# Fitting a minibinder to a CopY family regulator

How does a small protein cover a greasy surface while satisfying the charges around it? The site on this CopY family transcriptional regulator from Candidatus Roizmanbacteria consists mostly of helices, with leucines, isoleucines and phenylalanines lying among lysines and glutamates. Our binder is a helical protein of 72 residues.

Target sequence: METRVLGDLEQQVMNIVWKCNGCSVRDVVIEIKKKKKIAYTTVATILQRLFDKKVVDRKVQKKGYWYFPRISKESYIKTLAKSFLQKMTHSFGDVAIASFAESLESLPKDKKKYLLQLLKNQK

Starting binder: EEEEEEEISEEEFEELLEELEKYGKGGKNGKLIAKGFRAQIRRLKRRFGDDEETNATIRNAIAEEFLKLLNQ

Folding the sequences together gives this model.
């Protein structure tokens, strides 16, 4: 599955699908038109593409398809954050890890304890 | 036990970034890393929205992935 950052319009479509959890092409068009001009067929094409990539799911309704998220917003954000951090470690490598580890010694006691708990309870 | 005190506030995350900025021999590398995290957080907020739920999700995702790197 491809999790590459999509263009602004594709991202706007997904943001709407995550909010409505069962929206038609028309529902998405109405929401986007609050900000900019868009054709119905453009939105339909984007939703079809997202369906083909298994990012959204759909069901037959009386006037066509209703689209639902297949990937949660949280999961998608985690994927993008992971990609960003992989770039950081490739660019800074051991320096990034050493920099963060050394910062634990300089934190106030309360925040150090909290961060150490996060390290123990990861996931 | 996964949802006890895993959430970090925006203020606590900013303080962590400020401490990273001071960290490092000469301070230069820590500042670069902190700028990278802040830039990425800003980018995610622009893409997904600036509501509190989204902001918390972003902070937790970044903290979680960074902690994984520390455990390598």
């Amino acid at each position: 599955m491809e999790t590459r950052v999509l263009g602004d319009l594709e991202q706007q479509v997904m943001n709407i699908v995550w909010k409505c959890n069962g929206c038609s092409v028309r529902d998405v068009v109405i929401e986007i038109k609050k900000k900019k001009k868009i054709a119905y067929t453009t939105v339909a094409t984007i939703l079809q593409r997202l369906f083909d990539k298994k990012v959204v799911d759909r069901k037959v309704q009386k006037k066509g398809y209703w689209y639902f998220p297949r990937i949660s917003k949280e999961s998608y954000i985690k994927t993008l954050a992971k990609s960003f951090l992989q770039k950081m470690t490739h660019s800074f490598g051991d320096v990034a890890i050493a920099s963060f580890a050394e910062s634990l010694e300089s934190l106030p006691k309360d925040k150090k304890k909290y961060l150490l708990q996060l390290l123990k309870n990861q996931k | 036990e996964e949802e006890e005190e895993e959430e970090i506030s925006e203020e606590e995350f900013e303080e962590l970034l400020e401490e990273l900025e001071k960290y490092g021999k000469g301070g230069k590398n820590g500042k670069l890393i902190a700028k990278g995290f802040r830039a990425q957080i800003r980018r995610l907020k622009r893409r997904f929205g600036d509501d509190e739920e989204t902001n918390a999700t972003i902070r937790n995702a970044i903290a979680e992935e960074f902690l994984k790197l520390l455990n390598q």

Every structure here, and the effect of every sequence change, is inferred from computation rather than measured. Each mutant is compared with the parent, the best design so far. Substituted residues belong to the binder, and the residues they touch belong to the target.

## Mutant 1

Problem: Alanine 63, in helix 4, has no steady target contact. What happens when we change alanine 63 to valine?

Solution: The predicted effect is positive, and this mutant becomes the parent. Val63 reaches Leu115, so its two extra carbons probably fill a nonpolar gap. Meanwhile, binder Glu12 replaces binder Glu15 as the salt-bridge partner of target Lys111.

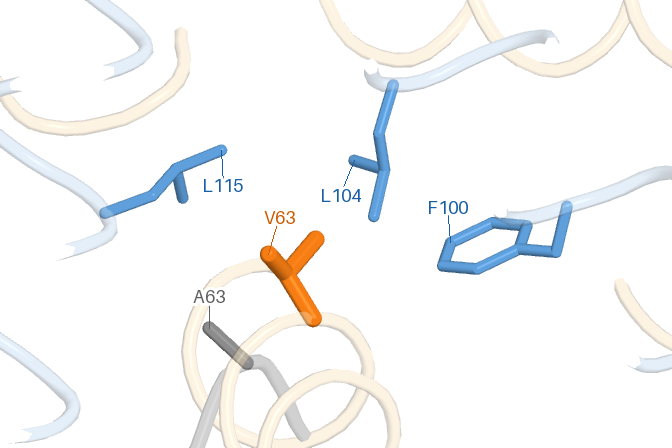
Alanine 63 to valine near target Phe100, Leu104 and Leu115, with the old side chain gray, the new one orange and target residues blue. These views use one predicted model apiece and draw its polar contacts as dashes; the text goes by what most predictions agree on, which may be fewer bonds.

## Mutant 2

Problem: Loop residue Ile8 grazes Leu107, Lys111, Tyr114 and Leu115. Phe48, in helix 3, rests against Gln11, Trp18, Lys73, Tyr76, Ile77 and Leu80. How do isoleucine 8 to histidine and phenylalanine 48 to leucine fare?

Solution: The calculation disfavors the pair. His8 finds no steady partner, and Leu48 loses Leu80. The more polar histidine may suit its mostly greasy neighbors poorly, but neither substitution is isolated.

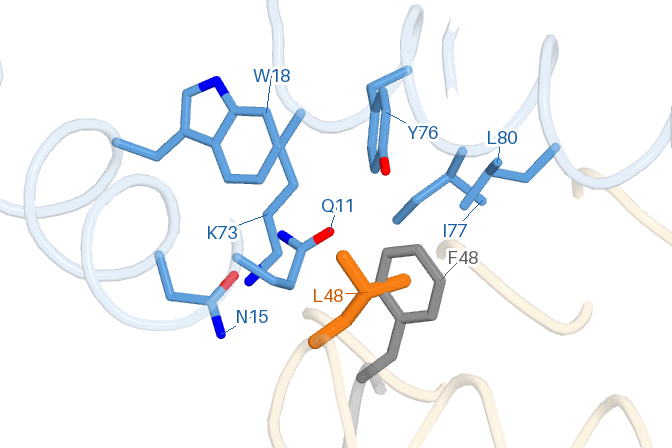
Phenylalanine 48 to leucine, with target Trp18, Tyr76, Ile77 and Leu80.

## Mutant 3

Problem: Phe37, in helix 3, lies against Phe84, Leu85 and Phe100. What does phenylalanine 37 to tyrosine do?

Solution: The predicted effect is negative, although Tyr37 keeps those partners and adds Met88. Its hydroxyl gains no hydrogen bond to the target, and burying an unpaired polar group is a likely cost.

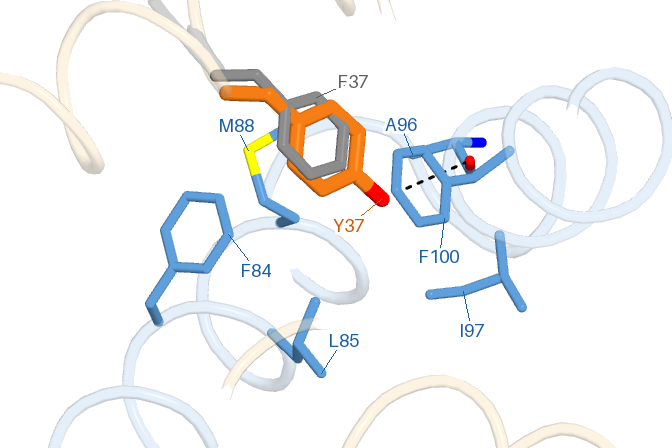
Phenylalanine 37 to tyrosine, with target Phe84, Leu85, Met88 and Phe100.

## Mutant 4

Problem: Glu2 has no steady contact, loop residue Tyr23 covers Val95, Ala98, Ser99 and Glu102, and Leu44 in helix 3 touches Leu80. Phe66, in helix 4, meets Leu85, Ile97, Phe100, Ala101 and Leu104. What follows from glutamate 2 to aspartate, tyrosine 23 to glutamine, leucine 44 to isoleucine and phenylalanine 66 to leucine?

Solution: This mutant is strongly disfavored by the calculation. Gln23 hydrogen-bonds to Ser99, but Ile44 loses Leu80 and Leu66 keeps only Leu85 and Phe100. Thinner nonpolar packing across several positions is a plausible cause.

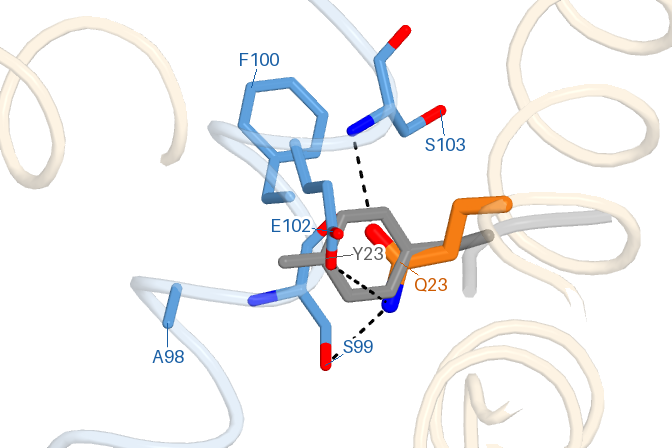
Tyrosine 23 to glutamine near target Ser99 and Glu102, with the old binder laid onto the new pose.

## Mutant 5

Problem: Leu16, in helix 2, touches Ser103, Leu104 and Leu107. How does leucine 16 to methionine compare?

Solution: The predicted effect is neutral, so the parent stays. Met16 loses Leu104 and makes a backbone hydrogen bond with Ser103. One flexible nonpolar side chain apparently stands in for another.

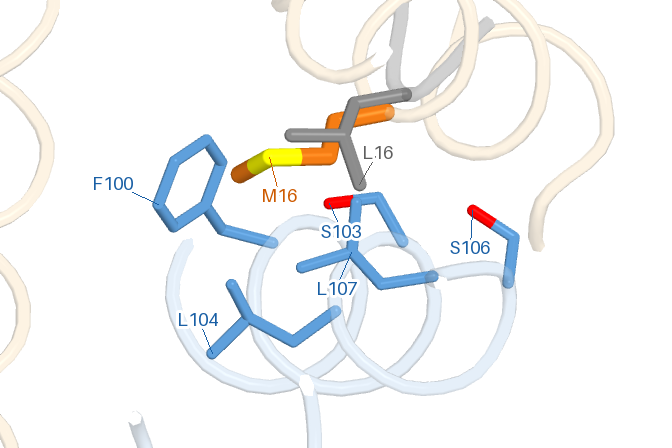
Leucine 16 to methionine, with target Ser103, Leu104 and Leu107.

## Mutant 6

Problem: Arg47, in helix 3, hydrogen-bonds to Gln11 and the Leu6 backbone. What if arginine 47 to lysine joins leucine 16 to methionine, beside Ser103, Leu104 and Leu107?

Solution: The calculation is indifferent. Met16 trades Ser103 for Phe100. Lys47 loses both hydrogen bonds but still leans on Gln11 and keeps a backbone bond with Asn15, which may be enough.

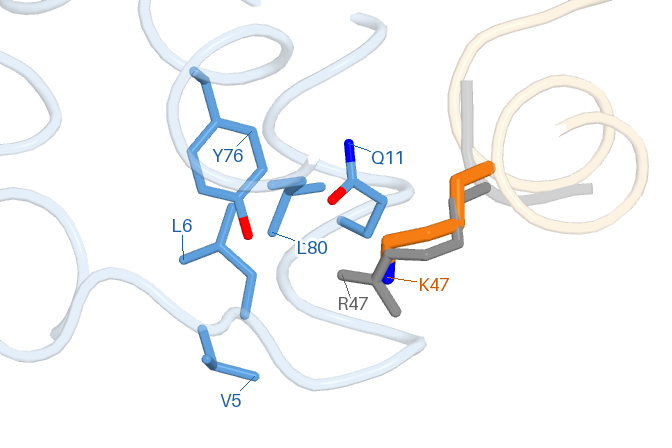
Arginine 47 to lysine, with target Leu6 and Gln11.

## Mutant 7

Problem: Tyr23 covers the patch from Val95 to Glu102, and Asn60 in helix 4 brushes Tyr114 and Leu118. What comes of tyrosine 23 to glutamine with asparagine 60 to valine?

Solution: The prediction hardly moves. Gln23 has no steady contact, and Val60 only grazes Tyr114. The tyrosine's packing appears dispensable.

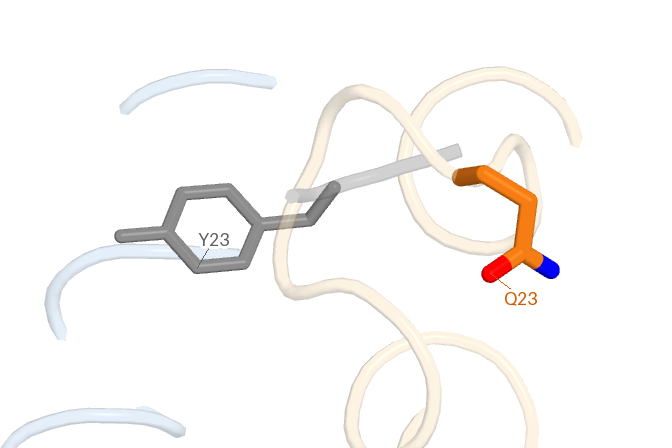
Tyrosine 23 to glutamine, with the old binder laid onto the new pose and no target residue close enough to draw.

## Mutant 8

Problem: Thr54, in helix 4, packs against Lys73 and hydrogen-bonds to it. What if threonine 54 to glutamine accompanies tyrosine 23 to glutamine, on the patch around Ser99?

Solution: Here the predicted effect is negative. Gln23 bonds to the Ser99 backbone, while Gln54 touches Lys73 without a hydrogen bond. Since Gln23 is tolerated in mutant 7, suspicion falls on position 54, where the longer side chain may fit less well.

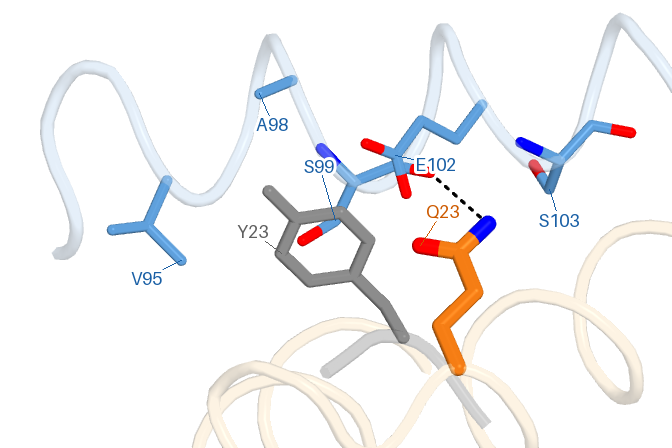
Tyrosine 23 to glutamine, with target Ser99 and Glu102.

## Mutant 9

Problem: Glu6, in helix 1, pairs with Lys111 but sits near the like-charged Asp110. Glu19 in helix 2 touches Ser103 and Ser106, Gln40 in helix 3 touches Phe84, and Phe48 sits among Trp18, Tyr76, Ile77 and Leu80. How do glutamate 6 to asparagine, glutamate 19 to lysine, glutamine 40 to glutamate and phenylalanine 48 to leucine fare?

Solution: The calculation favors this mutant, our new parent. Asn6 rests on Tyr114, Lys19 lies against Glu102 and Ser103, and Glu40 keeps Phe84. Leu48 loses Leu80 again, while binder Arg47 forms a salt bridge with target Asp8. Removing negative charge near target Asp110 and Glu102 may help, though no substitution earns the credit alone. Leu48 evidently need not be harmful.

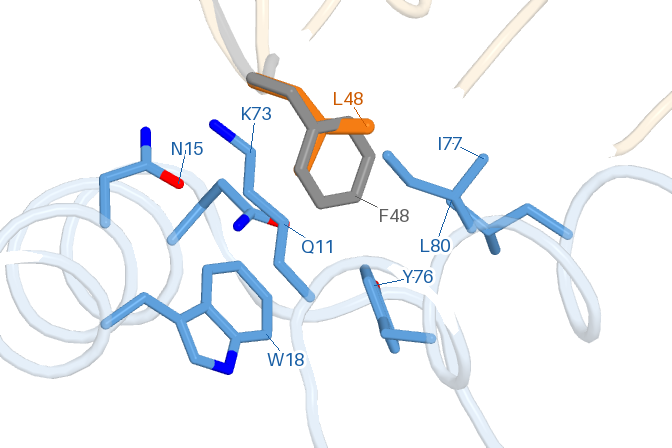
Phenylalanine 48 to leucine, with target Trp18, Lys73, Tyr76 and Ile77.

## Mutant 10

Problem: Glu15, in helix 2, has no steady partner, and Tyr23 still spans Val95 to Glu102. What do glutamate 15 to alanine and tyrosine 23 to histidine do?

Solution: The predicted effect is negligible. Ala15 skims Ser106 and His23 skims Glu102, again suggesting that position 23 carries little weight.

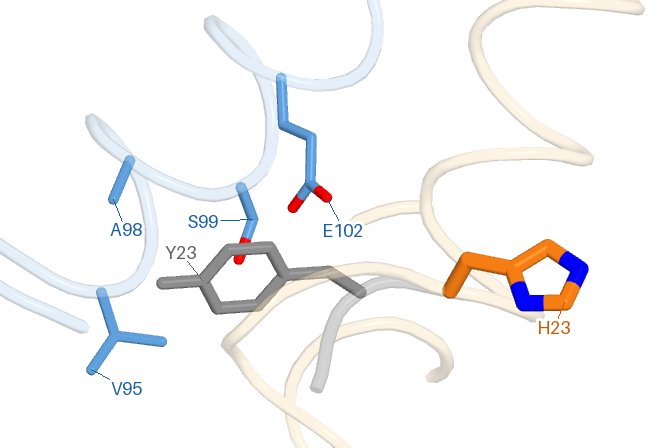
Tyrosine 23 to histidine, with target Val95, Ala98, Ser99 and Glu102.

## Mutant 11

Problem: Ile33, in helix 3, meets Met88, Phe92, Val95 and Ala96. In helix 4, Thr54 bonds to Lys73, Phe66 sits in the pocket around Phe100, and Leu69 grazes Thr89. What follows from isoleucine 33 to phenylalanine, threonine 54 to glutamine, phenylalanine 66 to tyrosine and leucine 69 to proline?

Solution: The predicted effect is strongly negative. Phe33 loses Val95, while Gln54 keeps the Lys73 bond. Tyr66 bonds to the Ala96 and Ile97 backbone but loses Ala101 and Leu104. Pro69 has no steady contact and, lacking a backbone NH, may disrupt helix 4, although the blame cannot be apportioned.

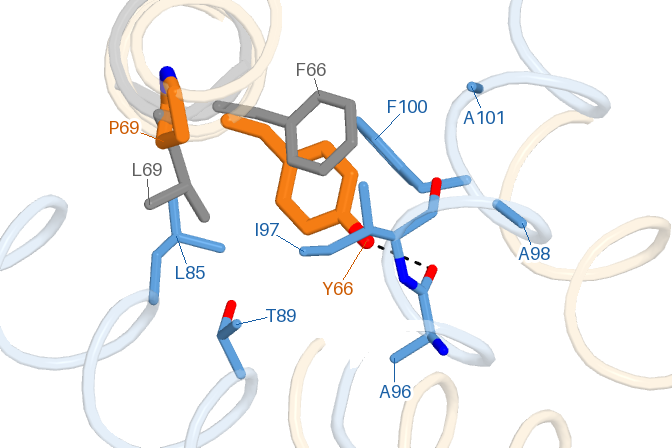
Phenylalanine 66 to tyrosine and leucine 69 to proline, with target Thr89, Ala96, Ile97 and Phe100.

## Mutant 12

Problem: Arg43, in helix 3, has no steady contact. What if arginine 43 to tyrosine joins tyrosine 23 to histidine, over Val95 to Glu102?

Solution: The calculation shows no real preference. Tyr43 only brushes Val5, and His23 only Glu102. Both positions seem peripheral.

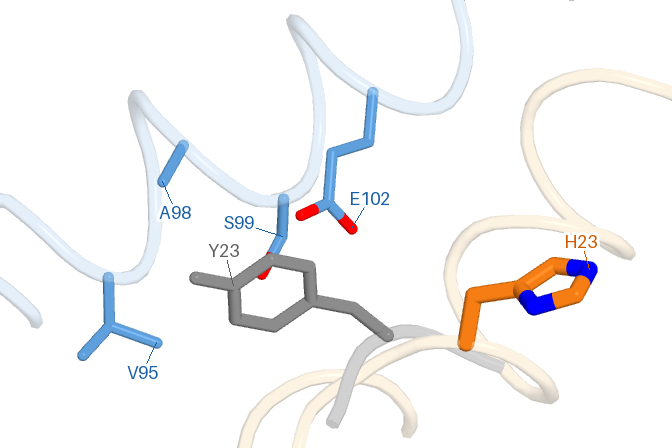
Tyrosine 23 to histidine, with target Ser99 and Glu102.

## Mutant 13

Problem: Glu1 has no steady partner, Lys19 touches Glu102 and Ser103, loop residue Asp51 grazes Lys73, and Phe66 occupies its nonpolar pocket. How do glutamate 1 to aspartate, lysine 19 to arginine, aspartate 51 to tryptophan and phenylalanine 66 to isoleucine fare?

Solution: Together, their predicted effect is neutral. Arg19 bonds to Ser106, Trp51 reaches the target's own Lys19, and Ile66 loses Ala101 and Leu104. Binder Phe13, Leu17 and Val63 now touch target Phe100, perhaps compensating for the smaller side chain.

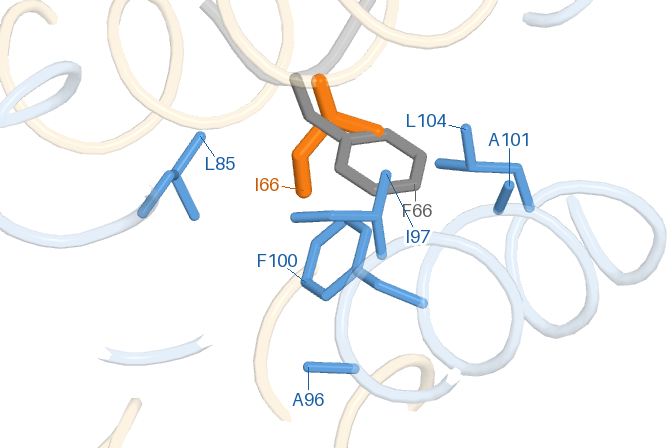
Phenylalanine 66 to isoleucine, with target Leu85, Ile97, Phe100 and Leu104.

## Mutant 14

Problem: Leu16 touches Ser103, Leu104 and Leu107, while Asn60 brushes Tyr114. What comes of leucine 16 to methionine with asparagine 60 to glutamine?

Solution: The pair is favored by the calculation and carried forward. Met16 keeps those partners and adds Phe100, which binder Ile62 also reaches. Gln60 still only brushes Tyr114. Fuller burial of target Phe100 may help, but Met16 brings no gain in mutants 5 and 6, so Gln60 or the changed parent may matter.

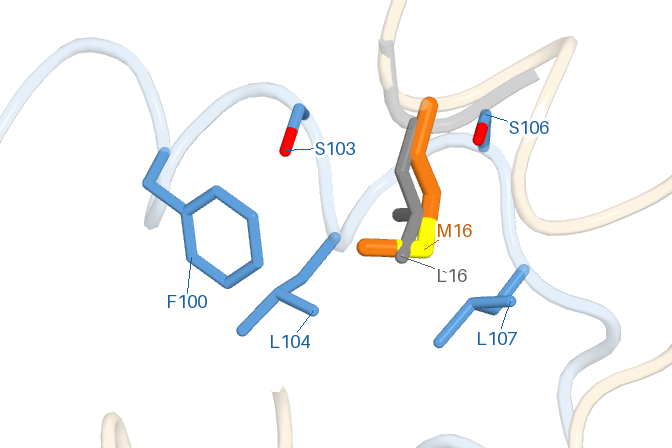
Leucine 16 to methionine, with target Phe100, Ser103, Leu104 and Leu107.

## Mutant 15

Problem: Glu5 grazes Lys111, and Arg47 pairs with Asp8. In helix 4, Glu64 pairs with Lys78 and Asn71 touches Leu119. What follows from glutamate 5 to lysine, arginine 47 to glutamate, glutamate 64 to lysine and asparagine 71 to glutamine?

Solution: The calculation disfavors the set. Both salt bridges vanish, and Glu47 sits near the like-charged Asp8. Lys5 still grazes Lys111, Lys64 moves to Leu115 and Gln71 to Leu116. Mismatched charge is the likely cost.

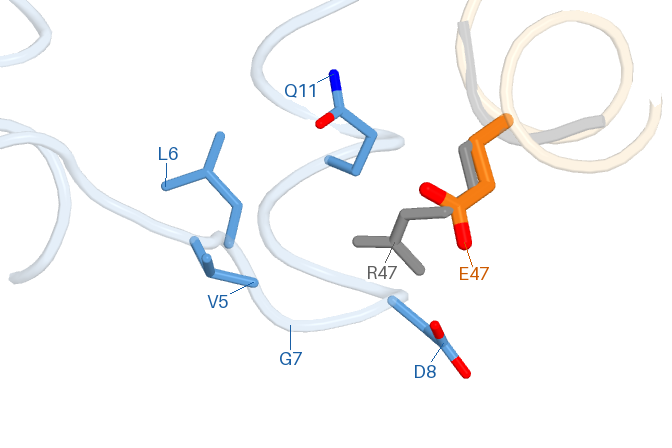
Arginine 47 to glutamate, with target Leu6, Asp8 and Gln11.

## Mutant 16

Problem: Glu15 skims Ser106, and Arg47 engages Leu6, Asp8, Gln11 and Asn15. What do glutamate 15 to arginine and arginine 47 to lysine do?

Solution: The prediction is essentially unchanged. Arg15 stays marginal. Lys47 loses the Asp8 salt bridge but keeps the other partners, so that bridge seems optional.

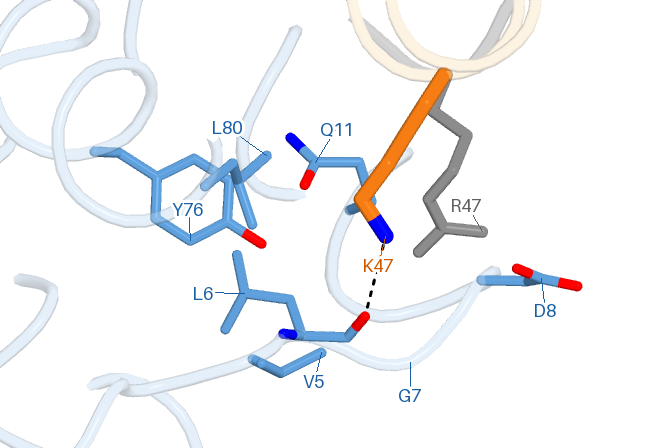
Arginine 47 to lysine, with target Leu6, Asp8 and Gln11.

## Mutant 17

Problem: Ile33 and Phe37 cover the nonpolar stretch from Phe84 to Phe100, Arg47 bonds to Leu6 and Asp8, and Thr57 in helix 4 touches Glu74 and Ile77. How do isoleucine 33 to valine, phenylalanine 37 to isoleucine, arginine 47 to leucine and threonine 57 to leucine fare?

Solution: The predicted effect is negative. Leu57 adds Lys73, but Val33 loses Val95, Ile37 loses Leu85 and Phe100, and Leu47 keeps only the backbone bond with Asn15. Reduced packing and lost polar contacts could both contribute.

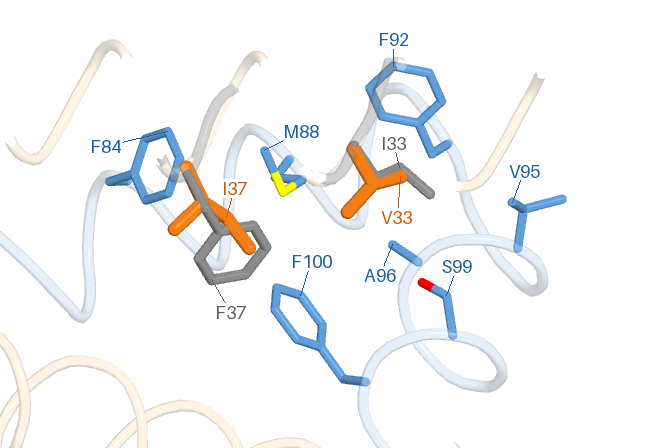
Isoleucine 33 to valine and phenylalanine 37 to isoleucine, with target Phe84, Met88, Phe92 and Phe100.

## Mutant 18

Problem: Arg47 engages Leu6, Asp8, Gln11 and Asn15. What does arginine 47 to lysine do alone?

Solution: The calculation rates it level with the parent. Lys47 again gives up only Asp8, suggesting that either long, positive side chain serves.

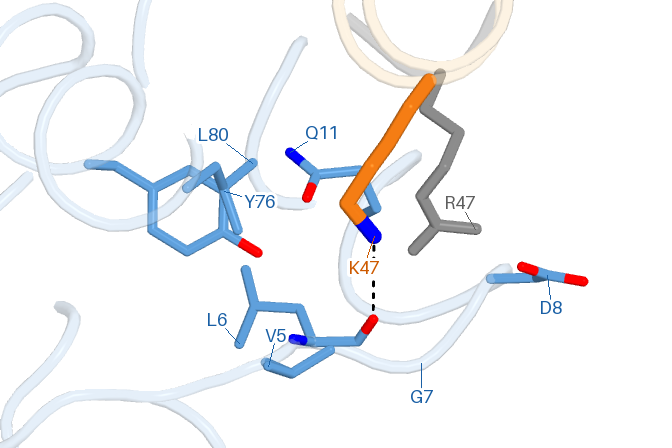
Arginine 47 to lysine, with target Val5, Leu6, Asp8 and Gln11.

## What this target wants

The best design is mutant 14, which also carries the substitutions of mutants 1 and 9. The calculation favors it strongly over the start and models its interface with confidence.

Final binder: EEEEENEISEEEFEEMLEKLEKYGKGGKNGKLIAKGFRAEIRRLKRRLGDDEETNATIRQAIVEEFLKLLNQ

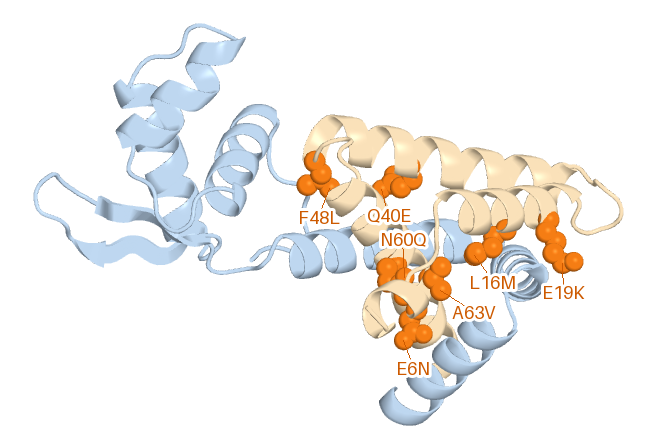
The final complex, with the target pale blue, the binder pale orange and side chains that differ from the start as orange spheres.

The predictions favor a nonpolar center, with binder Met16, Ile33, Phe37, Ile62 and Phe66 covering the surface around target Met88, Phe100 and Leu104. Binder Val63 extends this packing to target Leu115, and binder Leu48 covers target Trp18, Tyr76 and Ile77. The clearest single lessons are valine over alanine at 63 and phenylalanine over tyrosine at 37.

Around that center, the predictions favor matched polar groups: arginine or lysine at binder position 47 near target Leu6 and Asp8, and, less certainly, binder Thr54 by target Lys73 and binder Glu64 by target Lys78. Binder positions 15, 23 and 43 appear permissive. The calculation disfavors an unpaired hydroxyl in the greasy center, along with combinations that reverse paired charges, thin the packing at several positions or put proline into helix 4.